# Fitting an antibody Fv to a Streptomyces VOC family protein

A helical arginine stood out at this site on a VOC family protein from Streptomyces, a lone positive charge among glutamates and aromatic rings.

Target sequence: MTLLKTYARLWADDLDQALPLLEELTGEQPHLRMAFQEIALAAVGDFLVIAGPAEERARYSHASATVVVDDLEALHATLKSAGATITTPATGGPTGRFLYARHPGGAEIEYVEWTPDLVRRIIGP

Starting Fv: VH: QITLKESGPTLVKPTQTLTLTCTFSGFSLSNSDIRGSWIRQPPGKALEWLASISSTGRKSNNPSLKSRLTVTKDTSKNQVVLTMTNMDPVDTATYYCAREKHLLGWLWVIDVWGQGTLVTVSS VL: DIQMTQSPSSLSTSVGDRVTITCRASQGIFNFLAWYQQKPGKAPKLLIYAASNLQSGVASRFSGSGSGTDFTFTISSLQPEDVATYFCQQNVNGTYTFGQGTKLEIK

A model of the two together, with the target as the first chain:
Amino acid sequence: MTLLKTYARLWADDLDQALPLLEELTGEQPHLRMAFQEIALAAVGDFLVIAGPAEERARYSHASATVVVDDLEALHATLKSAGATITTPATGGPTGRFLYARHPGGAEIEYVEWTPDLVRRIIGP
Amino acid sequence: QITLKESGPTLVKPTQTLTLTCTFSGFSLSNSDIRGSWIRQPPGKALEWLASISSTGRKSNNPSLKSRLTVTKDTSKNQVVLTMTNMDPVDTATYYCAREKHLLGWLWVIDVWGQGTLVTVSS
Amino acid sequence: DIQMTQSPSSLSTSVGDRVTITCRASQGIFNFLAWYQQKPGKAPKLLIYAASNLQSGVASRFSGSGSGTDFTFTISSLQPEDVATYFCQQNVNGTYTFGQGTKLEIK
Repeated sequence: MTLLKTYARLWADDLDQALPLLEELTGEQPHLRMAFQEIALAAVGDFLVIAGPAEERARYSHASATVVVDDLEALHATLKSAGATITTPATGGPTGRFLYARHPGGAEIEYVEWTPDLVRRIIGP
Repeated sequence: QITLKESGPTLVKPTQTLTLTCTFSGFSLSNSDIRGSWIRQPPGKALEWLASISSTGRKSNNPSLKSRLTVTKDTSKNQVVLTMTNMDPVDTATYYCAREKHLLGWLWVIDVWGQGTLVTVSS
Repeated sequence: DIQMTQSPSSLSTSVGDRVTITCRASQGIFNFLAWYQQKPGKAPKLLIYAASNLQSGVASRFSGSGSGTDFTFTISSLQPEDVATYFCQQNVNGTYTFGQGTKLEIK
């Protein structure tokens, strides 16, 4: 089980207001940009920007990070043996399977296993 | 017990305004994980989403009907109201109210439907 | 505007048979796809959401798969009470569009 990518979460009203500074600071363009329902997402460098109406994006503010892993089942087992609490059970989302967990110290993180196509495109072979 | 009940006229004349009320029981419209919605089905045709309204009153409408639709809610009565202007015979359909629920931490889903009410638009 | 096309439009098969219905989106919708059952004169009932998640209280013979543009709904062993019209539905952009439906009958 390997951690492939770690994103710090940022929240915004819209992506167009948030992205220019992040692109300047990272020297990169977004490598993932998508929207679903009333949420727009962009990943640039090690940042994940979550944008949308305040009441909708607030649903994501309980977690400080998104971590991409190559084996969500193995991660789940490690989290449970370490005393973490699974706050959202593993399920399928638009980029792959994910869960939320609260670490023993109180931090809450989204763990996601991306689809093979996303891993190839963003992480590489 | 979760129930959704549509009420309003079953016959409307062309050009009139239709007003339908949906009364929800067994859950609260003040819940931020809940939206009220309206969908219609003309006889023998596909379902067509009309409008949705959030717990805070934020609305969304089918873009093709936006100028004709108003959706409102009364949280104290646990009701959602659809108003549709300038009715035409092509608007004859069964009108359903429905509940949307936020699931899995990221997804809005229409999970419960009312029984529907047939509204006929004719002279 | 995202169009949903179902195939076949109607299907007649025997109790115990495996039933497969497909739904295709005119553009990518990830897994924002639900399946509904509608019996004559009744409201739709949610069976599957997020392409593959079974709704609580729905029989395990129902399943769904797919992502992107191509989706499949399966009944592993058809039962008499499964006679209905089945619809797919997308909501990837916060608007809802429905497939035209597949009418399922028993021979």

All structures and binding effects were computed, not measured. H: and L: mark the binder's heavy and light chains, and target residues have no prefix. Numbering is sequential along each chain rather than by an antibody scheme.

That arginine, R59, initially formed a salt bridge with H:D33 and lay against H:H102 and H:W108. H:R35 and H:R58 faced the acidic patch of E38, E55 and E56, while H:W106, L:F30 and L:F32 covered a largely nonpolar surface around F36 and P94.

## 1. L:G94K

The modelled interaction got stronger with L:G94K in CDR-L3. The glycine had only grazed Q37, whereas the lysine rested against E38 in the same target loop. A long, positive side chain plausibly suited this acidic patch, although no salt bridge appeared. H:S55 also gained a hydrogen bond to E55, and this design became the current lead.

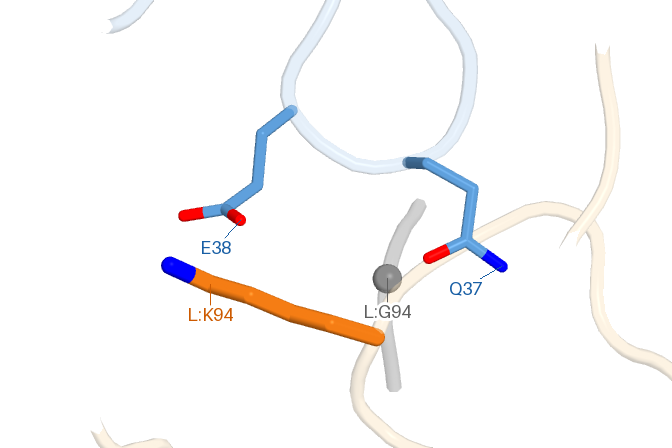
L:G94K beside Q37 and E38, with the old side chain gray, the new one orange and target residues blue. Dashes in these pictures mark polar contacts in a single prediction; the text counts only contacts that most of the models share.

## 2. H:T56S/L:N31T

H:T56S/L:N31T left the ranking essentially unchanged. In CDR-H2, serine preserved the hydrogen bond to E55 but lost threonine's packing. In CDR-L1, threonine gave up asparagine's hydrogen bond to the G92 backbone and most of its contact with G93. Those interactions seemed to matter little, and the current lead stayed.

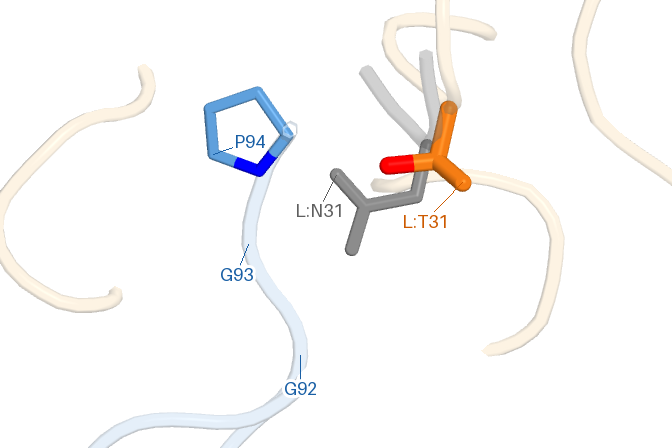
L:N31T with target residues G92, G93 and P94.

## 3. H:R58K/L:F32L/L:N91Y

The predicted effect of H:R58K/L:F32L/L:N91Y was negative. The CDR-H2 arginine had formed salt bridges with E38, E55 and E56, which lysine failed to keep, perhaps for lack of the longer reach and broad guanidinium group. Leucine lost most of the L:F32 ring's contact with F36 and P94, while L:Y91 retained a backbone hydrogen bond to Q37. Either loss could have been responsible, and the mutations were dropped.

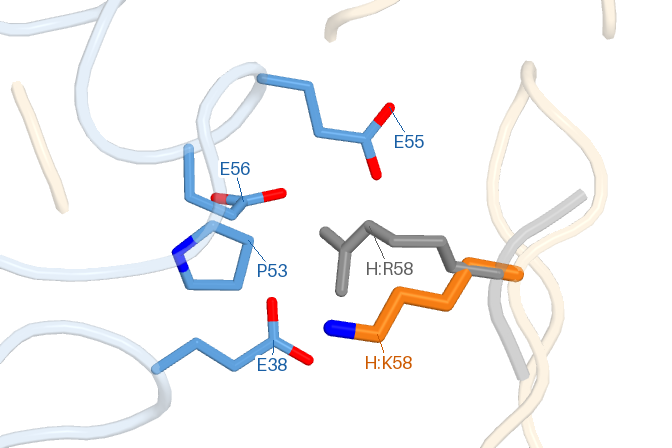
H:R58K with target residues E38, P53, E55 and E56.

## 4. H:W108Q/L:N93T

H:W108Q/L:N93T ranked far below the current lead. The CDR-H3 tryptophan had spanned Q37 and R59, but glutamine reached only Q37. L:T93 gained a backbone hydrogen bond to Q37, and L:N31 lost its bond to G92. Removing the broad indole was the likelier cause, though it was not tested alone.

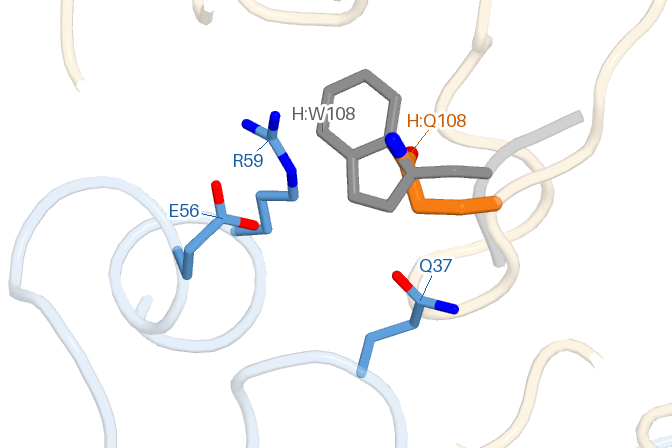
H:W108Q with target residues Q37, E56 and R59.

## 5. H:S54N/L:F32R

By the model, H:S54N/L:F32R was much less likely to bind, and the pair was discarded. H:S54 had been only lightly in touch with E55, while L:F32 had lain against F36 and P94. A charge may have been unwelcome on that nonpolar surface, but the mutant could not be placed reliably, so there were no new contacts to interpret.

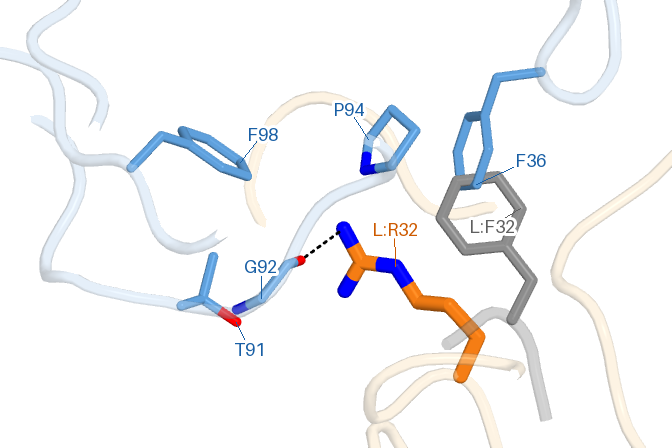
L:F32R with target residues F36, T91, G92, P94 and F98.

## 6. H:S32E/H:G105L/L:V92N

Combining H:S32E/H:G105L/L:V92N gave a predicted loss. In CDR-H3, leucine traded glycine's backbone hydrogen bond to Y60 for packing against Y60, F98 and Y100. H:E32 and L:N92 kept their backbone bonds to R59 and Q37, respectively, but the polar asparagine lost valine's contact with F36. These mixed changes singled out no cause, and none was kept.

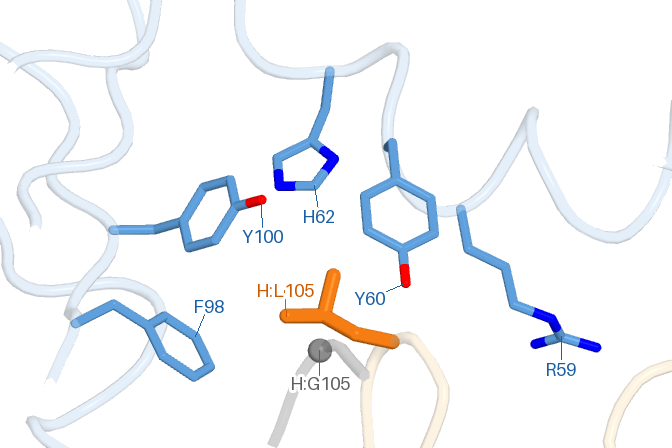
H:G105L with target residues R59, Y60, H62, F98 and Y100.

## 7. H:L104H/L:N53L/L:N91Q

With H:L104H/L:N53L/L:N91Q, the modelled interaction got weaker. H:L104 had leaned on the strand residue T91, whereas histidine met T88. In CDR-L2, leucine could not replace asparagine's hydrogen bond to T91. Since L:Q91 preserved the backbone bond to Q37, the reduced contact with T91 seemed the best explanation. The current lead stood.

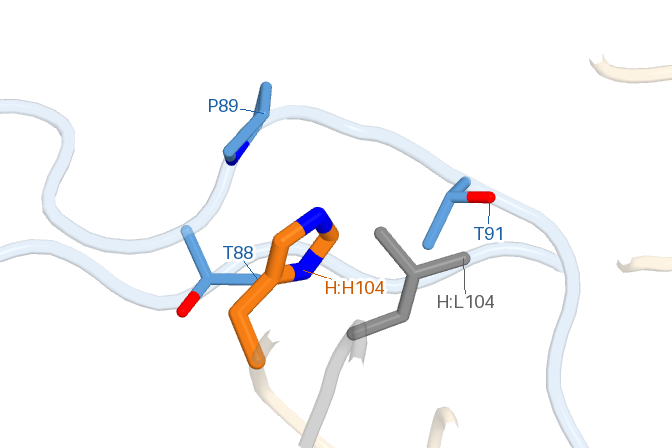
H:L104H with target residues T88, P89 and T91.

## 8. H:H102F/L:F30M

H:H102F/L:F30M produced a predicted gain. Like histidine, the CDR-H3 phenylalanine lay against R59, and its ring may have made a better partner for the cation. In CDR-L1, methionine held on to M34 but released P94. Meanwhile H:W108 gained a backbone hydrogen bond to Q37 and packing against E56, and L:F32 reached Q37. The credit could not be divided, and both mutations joined L:G94K in the current lead.

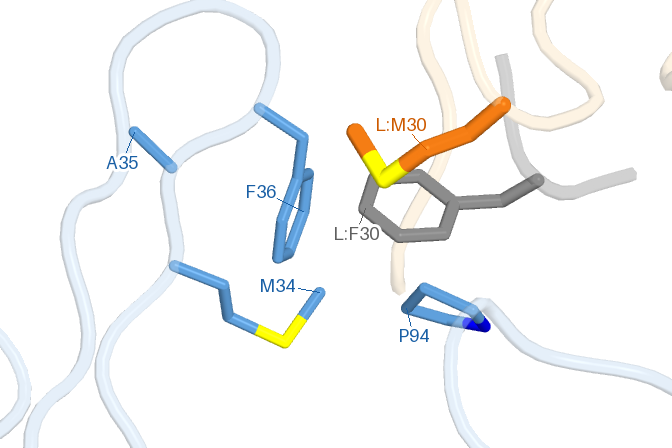
L:F30M with target residues M34, A35, F36 and P94.

## 9. H:R35Y/H:R58H/H:L104N

H:R35Y/H:R58H/H:L104N brought a large predicted loss and was rejected. The arginines' salt bridges to the acidic patch vanished and the Fv shifted, leaving H:Y35 against P89 and H:H58 brushing T87 and T88. H:N104 found no lasting partner, and H:W106 left G93 and P94. Together, the arginines had probably helped set the binder's orientation.

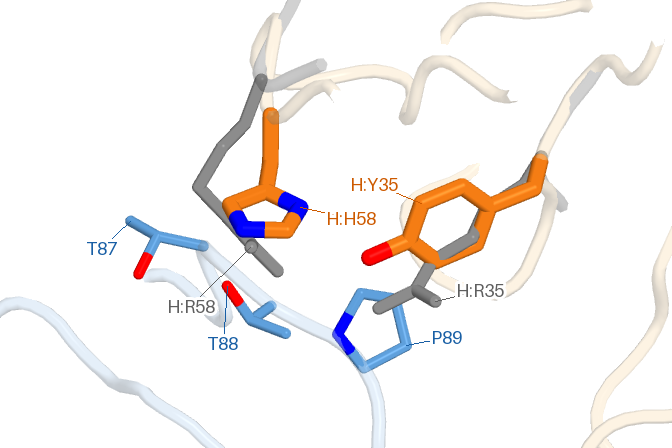
H:R58H and H:R35Y with target residues T87, T88 and P89, the old binder superposed on the new pose.

## 10. H:T56N/H:W108E

After H:T56N/H:W108E, the modelled interaction was far weaker than the current lead's. Asparagine reproduced threonine's contacts with E55, which pointed to the other mutation. H:E108 kept the backbone bond to Q37 and even formed a salt bridge with R59, but it lost the indole's packing and put a negative charge beside E56. Pairing with R59 apparently could not repay those costs.

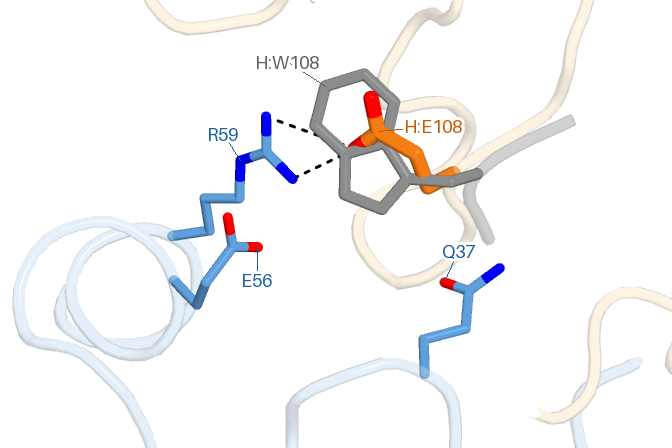
H:W108E with target residues Q37, E56 and R59.

## 11. H:D33Y/H:G105R

The predicted effect of H:D33Y/H:G105R was roughly neutral. Tyrosine in CDR-H1 gave up the salt bridge to R59. Where glycine had just skimmed Y60, arginine hydrogen-bonded to H62 and the R59 backbone and lay along H62, T88 and Y100. A loss and a gain may have cancelled, and neither mutation was adopted.

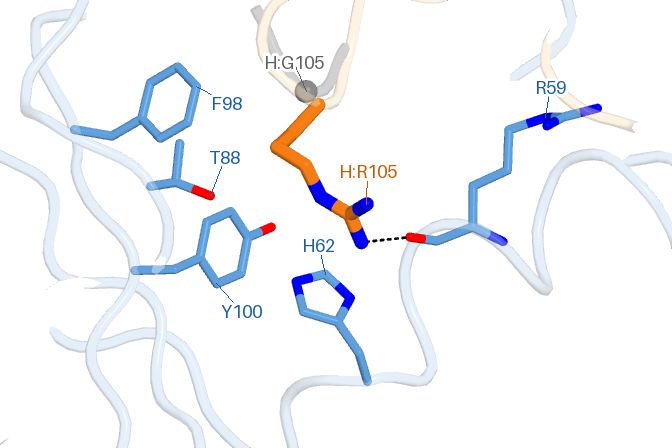
H:G105R with target residues R59, H62, T88, F98 and Y100.

## 12. H:F102Y/L:M30L

H:F102Y/L:M30L ranked lower than the current lead. Tyrosine still sat against R59, while leucine contacted P94 in place of M34. The branched side chain may have reached M34 less easily than flexible methionine, though a cost from tyrosine's hydroxyl could not be excluded.

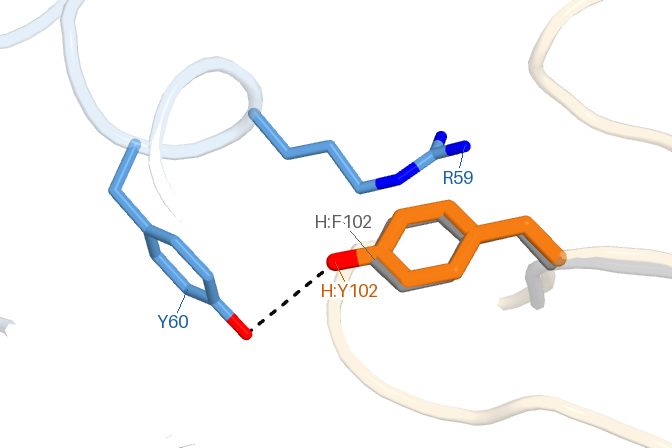
H:F102Y with target residues R59 and Y60.

## 13. H:R58F/H:F102M

The model judged H:R58F/H:F102M less likely to bind, so the current lead remained. H:F58 could form no salt bridges and made only glancing contact with E55. H:M102 continued to cover R59, now without a ring. Losing arginine at the acidic patch was again the more obvious suspect.

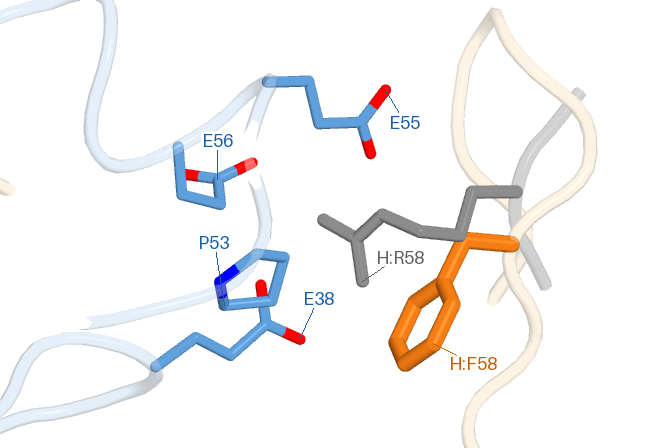
H:R58F with target residues E38, P53, E55 and E56.

## 14. H:L107F/L:M30V

H:L107F/L:M30V weakened the modelled interaction and was set aside. The CDR-H3 leucine had scarcely met Q37, and phenylalanine made no consistent target contact. L:V30 exchanged M34 for P94, just as L:L30 had. The repetition suggested that M34 was the more useful partner, although neither trial isolated it.

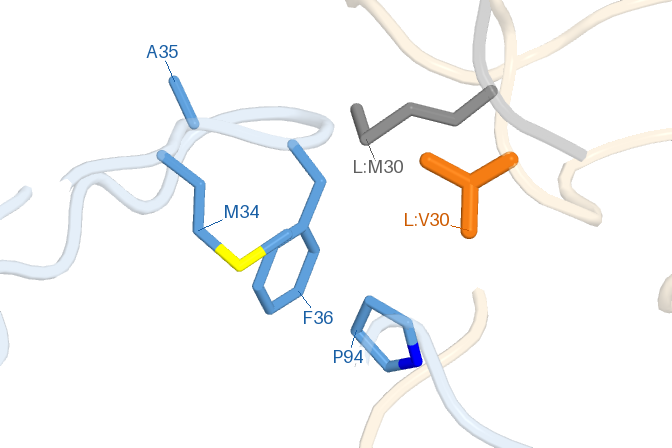
L:M30V with target residues M34, A35, F36 and P94.

## 15. H:L107H

On its own, H:L107H ranked below the current lead. Histidine lost only a marginal contact with Q37, but the flanking tryptophans changed partners: H:W106 left G93 and met L41, while H:W108 no longer packed against E56. The leucine may therefore have served mainly to support the shape of CDR-H3.

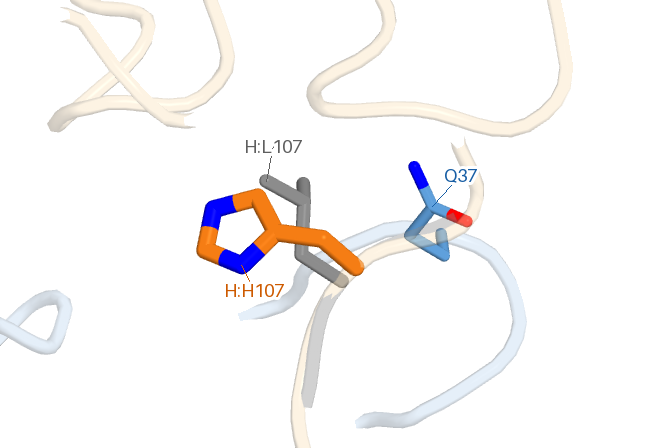
H:L107H with target residue Q37.

## 16. H:S32K/H:S60L/L:N93T

For H:S32K/H:S60L/L:N93T the predicted effect was positive, and all three entered the current lead. H:S60 in CDR-H2 had lacked a stable target contact, whereas the larger leucine reached E38. H:K32 kept the backbone hydrogen bond to R59 despite bringing like charges together, and L:T93 remained at the fringe of Q37. The added packing was the most visible explanation, but was not tested separately. The presence of L:N93T here also reinforced the suspicion against H:W108Q in trial 4.

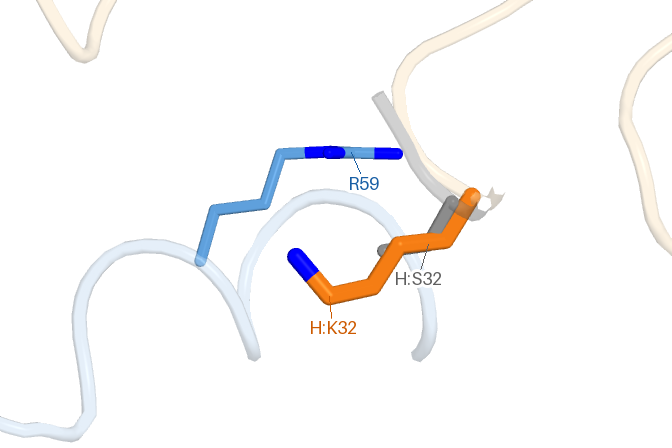
H:S32K with target residue R59.

## 17. H:R35H/H:R58H/H:L60R

H:R35H/H:R58H/H:L60R came out as a predicted loss and was not retained. The salt bridges of H:R35 and H:R58 gave way to a faint contact between H:H35 and E56 and a hydrogen bond from H:H58 to E38. H:R60 lay against E38, as leucine had, without forming an ion pair. Short, mostly neutral histidines seemed poor substitutes, even with a new arginine nearby.

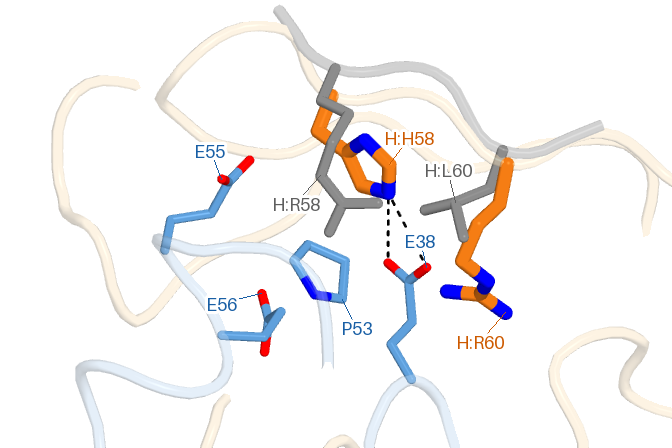
H:R58H and H:L60R with target residues E38, P53, E55 and E56.

## The resulting design

The best design came from trial 16 and carried H:S32K/H:S60L/H:H102F/L:F30M/L:N93T/L:G94K. It ranked far above the start, with a confidently predicted interface.

Final Fv: VH: QITLKESGPTLVKPTQTLTLTCTFSGFSLSNKDIRGSWIRQPPGKALEWLASISSTGRKLNNPSLKSRLTVTKDTSKNQVVLTMTNMDPVDTATYYCAREKFLLGWLWVIDVWGQGTLVTVSS VL: DIQMTQSPSSLSTSVGDRVTITCRASQGIMNFLAWYQQKPGKAPKLLIYAASNLQSGVASRFSGSGSGTDFTFTISSLQPEDVATYFCQQNVTKTYTFGQGTKLEIK

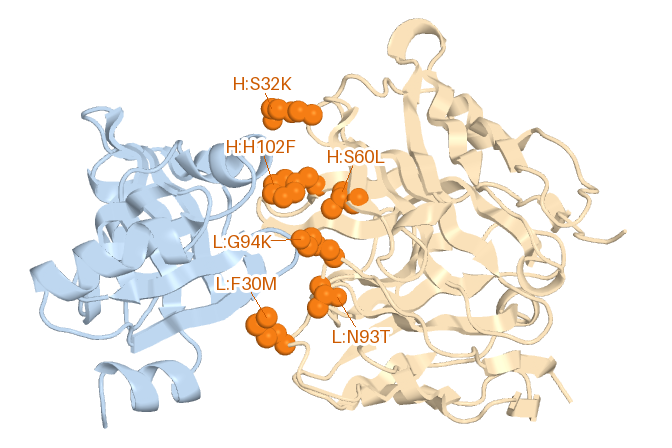
The whole final complex, with the target pale blue, the binder pale orange and side chains that differ from the start as orange spheres.

## What this target wanted

At the acidic patch, the predictions favored arginines H:R35 and H:R58, supported by small hydrogen-bonding side chains at H:S54 and H:T56. The best design added reach toward E38 through H:L60 and L:K94, the latter being the only gain shown in isolation.

Around R59, they favored the broad ring of H:W108 alongside H:F102, with H:D33 supplying the countercharge. The nonpolar surface was covered by aromatic H:W106, which was never varied, and L:F32, with flexible L:M30 reaching M34. Leucines H:L104 and H:L107 appeared worth keeping, and the CDR-L3 backbone bonds to Q37 survived several side-chain changes.

Although most mutations were tested in groups, the predictions argued against replacing the paired arginines, putting polar or acidic residues at H:W108, removing the L:F32 ring, or branching the side chain at L:M30. They favored keeping that charged and aromatic core intact while adjusting the packing around its edge.